Interviewer: What surface of the target does the binder cover?

Designer: A largely hydrophobic helical face and the neighbouring charged strands of the allosteric dimerisation domain of a bacterial 2-isopropylmalate synthase, LeuA. All structures and outcomes here come from computation, not experiment.

Interviewer: The target sequence is MKERENEGYAYEAADASFEILARKVMGDWREPFRTISFRTVVRRDEDGRLFSEAIVEVEVDGEQEHTVAKGNGPVHALDNALRKALYRFFPELKDVRLEDYKVRVLSGSAGTAAKVRVLIESSDGREVWRTVGASENIIEASWEALVDSLSYKLIGRGR

The starting binder, an 88-residue helical miniprotein, is HHESLSEEEREELERLKKKVLRIASRLYSLLRRARRRGSGYQREIRRQLRIVRKLKRKVRGSKGRKLVERAEDVLEVRLEAAEEAENQ

Computed backbone of the complex, before any changes:
């Protein structure tokens, strides 16, 4: 009943980030791409429209990609730019959807910056997986979770 | 800086990797059982979190610290989800 459903949710939380961590410590992990840089900008144009842009640089097997994309918000723009940079190398990423995005602010000690934790749920129509990023900066935390999300797709399928 | 690790930092990182690997293996094993029973998973995560937090207090190298912090973040998320499921 609800008990089984809730227990399934509990066992699946951050499952992809957990798997990536396990592979890294086993020495059984080769990153499918490397982050060089990322940037996002929120703009208001002359018509009063608000939109976000992101610029992303990554490296895949020694080749650099430098892309720009728009989005409804900064994380959406980062996701779009990252995917745009990777599609040439990994067309299977076109099947990956960002299903859920959650943010939790964790209290720091008195006088210290708060930590932000980002949870992303992703799907490719066959599997659903969850990743986590954490940082004082919500954009950095989001980027960490996005990278784990796409990396899991590429590694978890025998890459 | 990937070439700046001292021999001591390198040895520390390898010890930490082995400890985190044992944590991961323990939790994977329990997941197979817990899908049938569901009751011990939360307790085991708390135990592993205590271990990770002890490692975090003692770690000296920056790469070892990042590894342990990532392990802590993943385990905390899994514990929170387990606690939410029990409260519902």
């Amino acid at each position: 009943m609800k008990e089984r459903e809730n227990e399934g949710y509990a066992y699946e939380a951050a499952d992809a980030s957990f798997e990536i961590l396990a592979r890294k410590v086993m020495g059984d992990w080769r990153e499918p791409f490397r982050t060089i840089s990322f940037r996002t900008v929120v703009r208001r144009d002359e018509d009063g429209r608000l939109f976000s842009e992101a610029i992303v640089e990554v490296e895949v097997d020694g080749e650099q990609e430098h892309t720009v994309a728009k989005g409804n918000g900064p994380v959406h723009a980062l996701d779009n730019a990252l995917r745009k940079a990777l599609y040439r190398f990994f067309p299977e990423l076109k099947d990956v959807r960002l299903e859920d995005y959650k943010v939790r602010v964790l209290s720091g000690s008195a006088g210290t910056a708060a930590k932000v934790r980002v949870l992303i749920e992703s799907s490719d129509g066959r599997e659903v997986w969850r990743t986590v990023g954490a940082s004082e900066n919500i954009i950095e935390a989001s980027w960490e979770a996005l990278v784990d999300s796409l990396s899991y797709k590429l590694i978890g399928r025998g890459r | 800086h990937h070439e700046s690790l001292s021999e001591e930092e390198r040895e520390e990182l390898e010890r930490l990797k082995k400890k985190v690997l044992r944590i991961a293996s323990r939790l994977y094993s329990l997941l197979r059982r817990a899908r049938r029973r569901g009751s011990g998973y939360q307790r085991e995560i708390r135990r592993q979190l205590r271990i990770v937090r002890k490692l975090k207090r003692k770690v000296r190298g920056s790469k070892g610290r990042k590894l342990v912090e990532r392990a802590e973040d993943v385990l905390e998320v899994r514990l929170e989800a387990a606690e939410e499921a029990e409260n519902q």

Each round alters the template, the best binder so far. Binder R78, in helix 3, touches target A13 and F18 and hydrogen-bonds to the A13 backbone. Would R78K be preferred for engaging the target?

Designer: Yes, it is predicted to bind far better, and becomes the template. Lysine keeps that bond and the F18 contact, and adds a bond to the target's Y11 backbone. Its compact charged tip may fit among these carbonyls better.

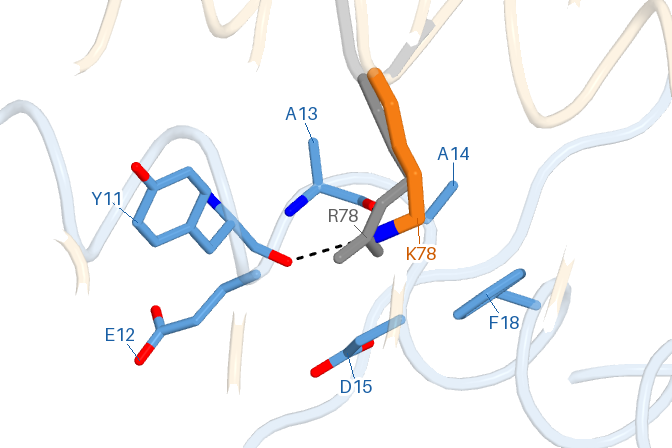
R78K near target Y11, A13 and F18, with the old side chain gray, the new one orange and the target blue. Here and below, any dashes link polar atoms that lie close in one sampled model; only those that persist from model to model count as bonds in the text.

Interviewer: Binder S4 and V52 have no steady contacts, V74 lies against target S17 and F18, and A82 grazes target A10. How do S4D, V52I, V74I and A82V look together?

Designer: Promising: predicted binding improves, and all four carry forward. I74 additionally reaches target L21, and V82 meets target Y11, while D4 and I52 stay uninvolved. Fuller hydrophobic packing may help, but no single change can take credit.

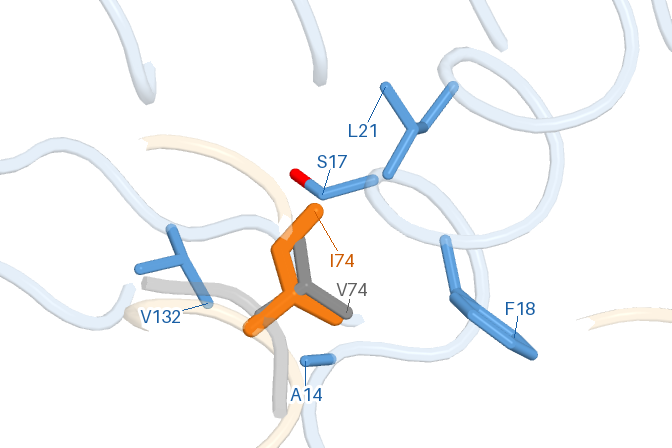
V74I beside target S17, F18 and L21.

Interviewer: Binder L21 touches target V25 and M26, Y41 touches target Y11, L67 touches target V25, and E76 pairs with target R117. If we make L21I, Y41R, L67A and E76Q, do we lose affinity?

Designer: Yes, predicted affinity falls sharply, so the template stays. No reliable pose emerges. Disturbing three packing positions and a salt bridge together may be too much.

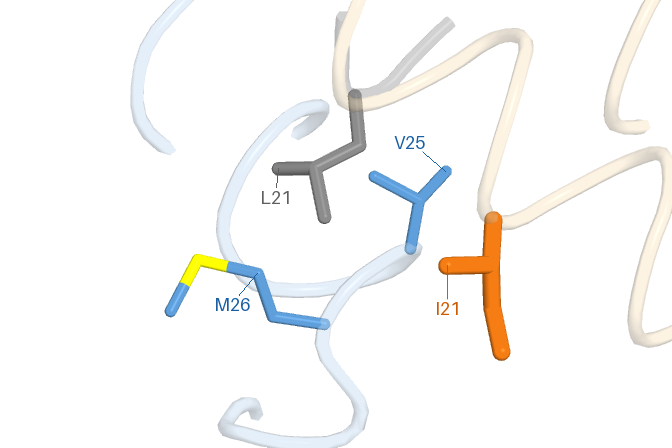
L21I near target V25 and M26, with the variant laid onto the template's pose.

Interviewer: Binder Y28, I74 and K78 all touch target F18, while V77 sits against target A14, R117, L119 and V132. Up, down or flat for Y28F, I74V, V77I and K78R?

Designer: Down, steeply, in the prediction. V74 keeps only F18, and I77 trades target L119 and V132 for A13. F28 still meets F18, and R78 still bonds to the target backbone. Poorer packing is plausible, and the set also undoes the favorable lysine.

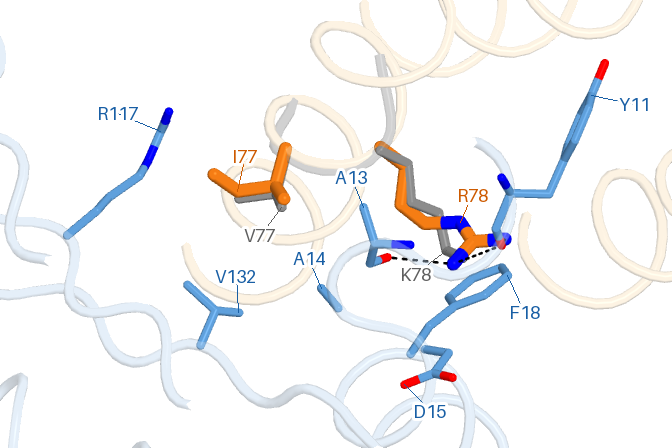
K78R and V77I near target A13, A14, F18 and R117.

Interviewer: Binder E80 forms salt bridges with target R104 and R117. Is the binder worse after E80R?

Designer: No, modelled binding is about the same, and the template stands. R80 puts like charge near R104 without evident cost, suggesting those bridges contribute little, perhaps because water screens them.

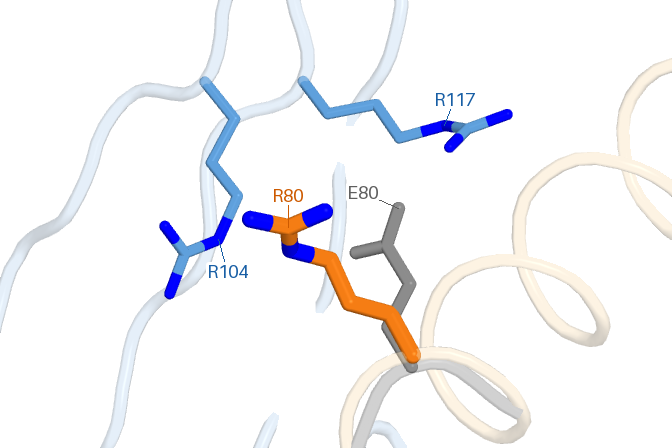
E80R beside target R104 and R117.

Interviewer: Binder L21 covers target V25 and M26, and L31 touches target Y11. D73 pairs with target K115 and R117, and I74 meets target S17, F18 and L21. Do L21M, L31A, D73S and I74V make a stronger partner?

Designer: No, a much weaker one is predicted. M21 keeps only M26, A31 leaves Y11, and S73 loses both salt bridges, though V74 keeps its neighbours. The lost packing and charge pairing probably add up.

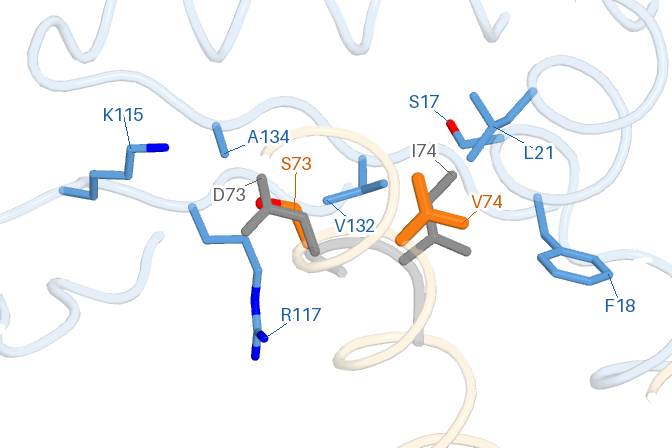
I74V and D73S near target F18, L21, K115 and R117.

Interviewer: Binder R37 rests on target Y11 and makes a backbone hydrogen bond there. D73 and E76 both pair with target R117, and I74 lies on the target helix. Would R37M, D73W, I74W and E76Q be preferred?

Designer: No, the template is predicted to bind far better, and the variant has no dependable pose. Two adjacent tryptophans may crowd the interface just as two acids disappear, but the causes cannot be separated.

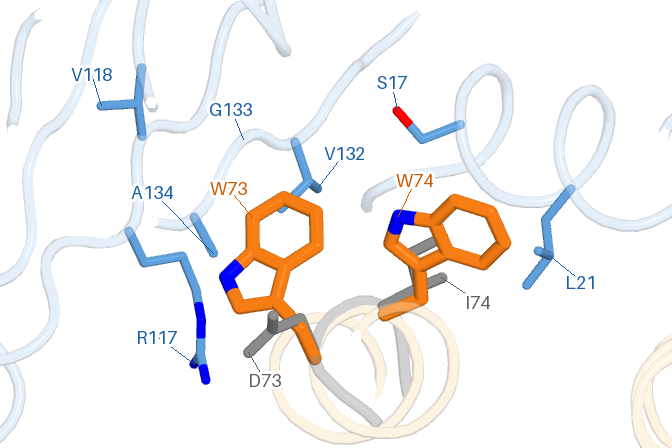
I74W and D73W near target S17, L21, R117 and V132, with the variant laid onto the template's pose.

Interviewer: In helix 1, binder K17 and L21 touch target V25, while A24 and Y28 touch target F18. How do K17E, L21I, A24E and Y28V look?

Designer: Poor; computed binding deteriorates greatly. E17 and I21 keep their contacts, but V28 loses F18, and E24 sits against target F18 and A22. Placing a charge on that hydrophobic patch while removing an aromatic neighbour is probably costly.

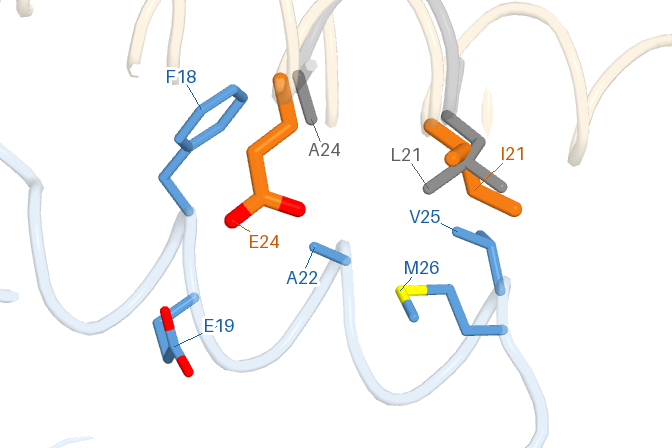
A24E and L21I beside target F18, A22, V25 and M26.

Interviewer: If we make only K17R, where the lysine touches target V25, do we lose affinity?

Designer: No, predicted affinity holds without improving, so K17 stays. Arginine meets V25 too, presumably because either side chain offers a hydrocarbon stem.

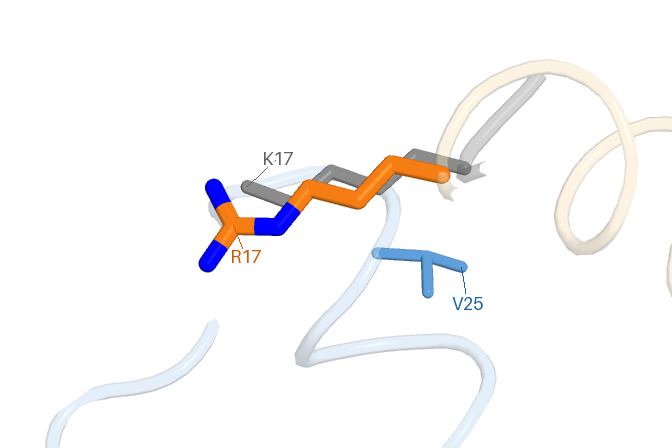
K17R beside target V25.

Interviewer: Binder R37 lies against target Y11. Up, down or flat for R37Y?

Designer: Flat, by prediction, leaving the template unchanged. Y37 has no lasting contact, but binder R35 now meets Y11, which may compensate.

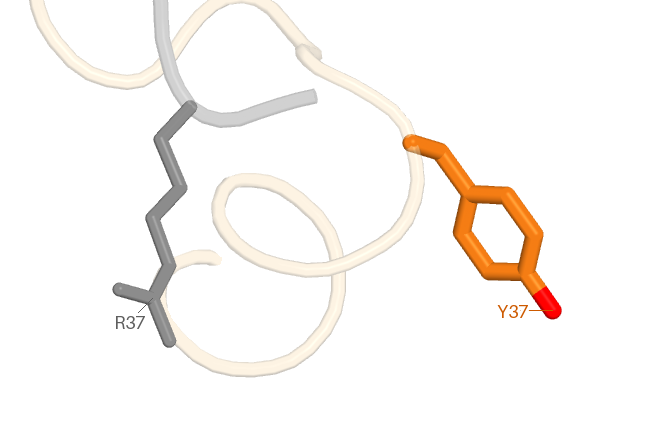
R37Y, with the old binder laid onto the new pose and no target residue close enough to draw.

Interviewer: Binder L30, in helix 1, makes no steady contact with the target. Is the binder worse after L30A?

Designer: No, it is predicted to bind better, and becomes the template. A30 makes no contact either. Binder A34 and R35 take over target Y11 from R37, G38 and V82, and binder L75 gains target F18. The smaller side chain may let the helices settle differently.

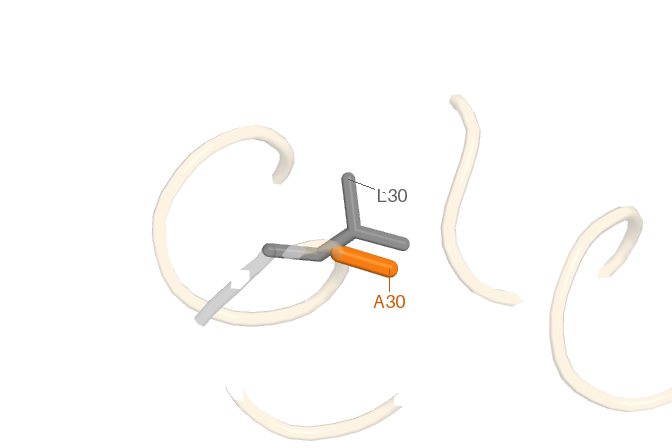
L30A, with no target residue close enough to draw.

Interviewer: Binder L67, in helix 3, rests on target V25. Does L67R give the target a stronger partner?

Designer: No, a far weaker one in the model. R67 leaves V25 for target K24, and binder L75 loses target F18. A charged side chain seems a poor substitute at this hydrophobic spot.

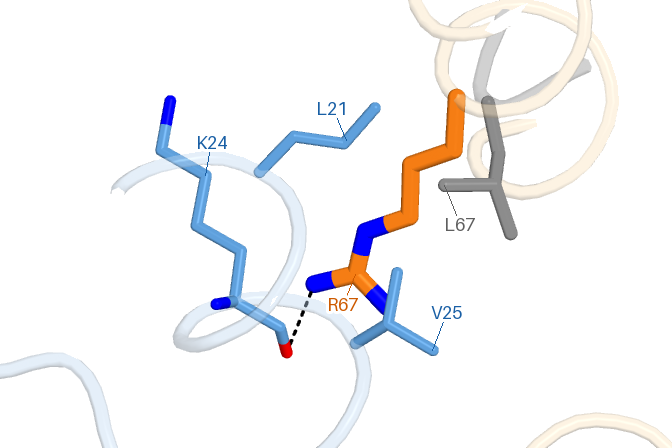
L67R near target L21, K24 and V25.

Interviewer: Would L67P, replacing that same leucine on target V25, be preferred?

Designer: No, the template is predicted to bind far better. P67 makes no steady contact, and helix 1 loses some of its own. Proline may distort helix 3, but both substitutions give up V25, suggesting that packing matters.

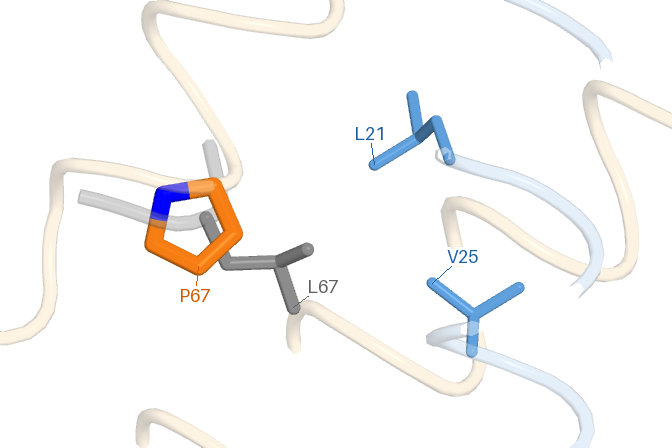
L67P near target L21 and V25.

Interviewer: Binder R70 hydrogen-bonds to target S17 and the V132 backbone, and pairs with target E144 and D148. E80 pairs with target R104, while S39 and A71 graze target Y11 and L21 respectively. How do S39L, R70L, A71N and E80Y look?

Designer: Poor; predicted binding drops heavily, with no trustworthy pose. Leucine cannot sustain R70's polar network, which makes it a suspect, though the change is not isolated.

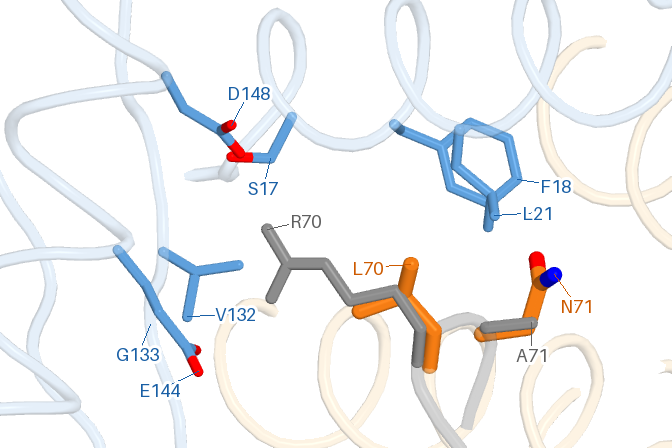
R70L and A71N near target S17, L21, E144 and D148.

Interviewer: Binder I74 nestles against target S17, F18 and L21. If we make I74L, do we lose affinity?

Designer: No, computed affinity is about equal, and I74 stays. Leucine keeps those contacts and adds target V132, so either shape apparently fits.

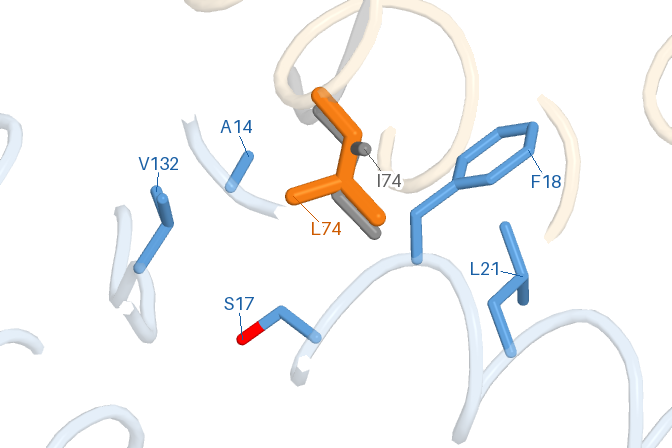
I74L among target S17, F18, L21 and V132.

Interviewer: Binder R70 links target S17, V132, E144 and D148. Up, down or flat for R70K?

Designer: Flat in the prediction, so arginine remains. Lysine loses the S17 bond but keeps both salt bridges and the V132 backbone bond. Positive charge may be the main requirement.

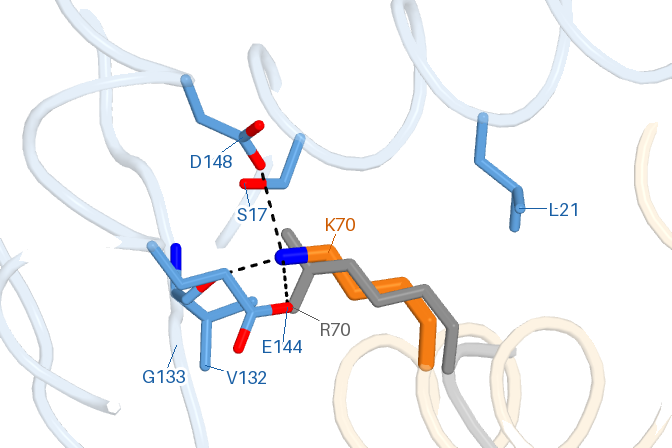
R70K near target S17, V132, E144 and D148.

Interviewer: Binder V77 sits among target A14, R117, L119 and V132. Is the binder worse after V77F?

Designer: Yes, it is predicted to bind worse. F77 keeps those neighbours and adds target A13, but binder D73 loses its bridge to target R117. The ring may be too bulky here.

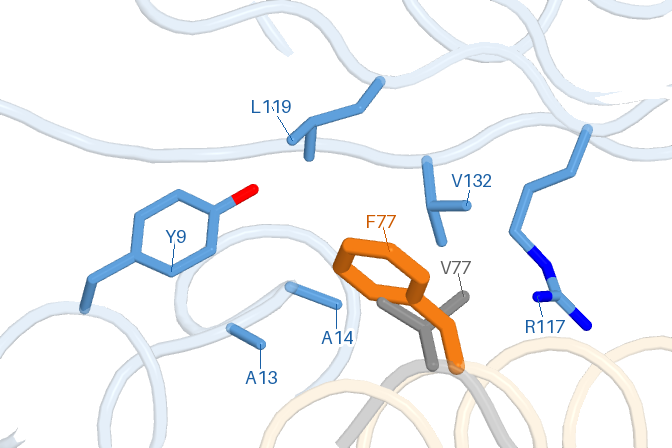
V77F among target A13, A14, R117, L119 and V132.

Interviewer: Which design comes out best?

Designer: The one carrying S4D, L30A, V52I, V74I, K78 in place of R78, and A82V. It has a confidently modelled interface and is predicted to bind far better than the start.

Its sequence is HHEDLSEEEREELERLKKKVLRIASRLYSALRRARRRGSGYQREIRRQLRIIRKLKRKVRGSKGRKLVERAEDILEVKLEAVEEAENQ

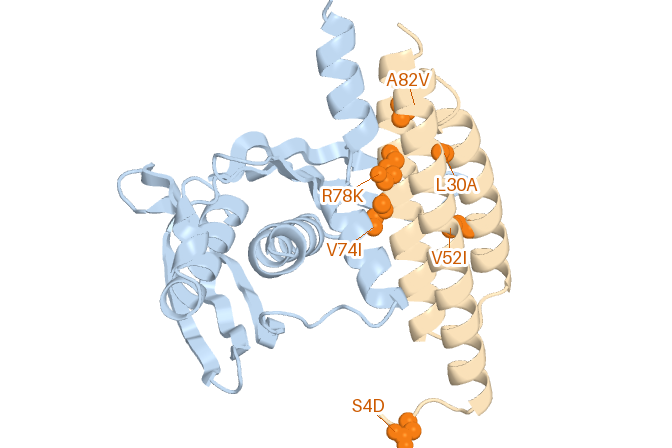
The final complex, with the target pale blue, the binder pale orange and side chains that differ from the start as orange spheres.

Interviewer: What does this target want from a binder?

Designer: The predictions favor hydrophobic cover for target F18, L21 and V25, with leucine at binder 67 and isoleucine or leucine at 74. They favor lysine at 78 against the target backbone, compact valine at 77 and alanine at 30. Binder 70 suits arginine or lysine, facing target E144 and D148.

Grouped changes suggest, less firmly, keeping binder L21, A24, Y28 and L31 for packing, and acids at 73 and 76 for target K115 and R117. Binder 17, 37 and 80 tolerate the single changes tried. The predictions argue against arginine or proline at 67, an aromatic ring at 77, and stripping several packing contacts and salt bridges at once.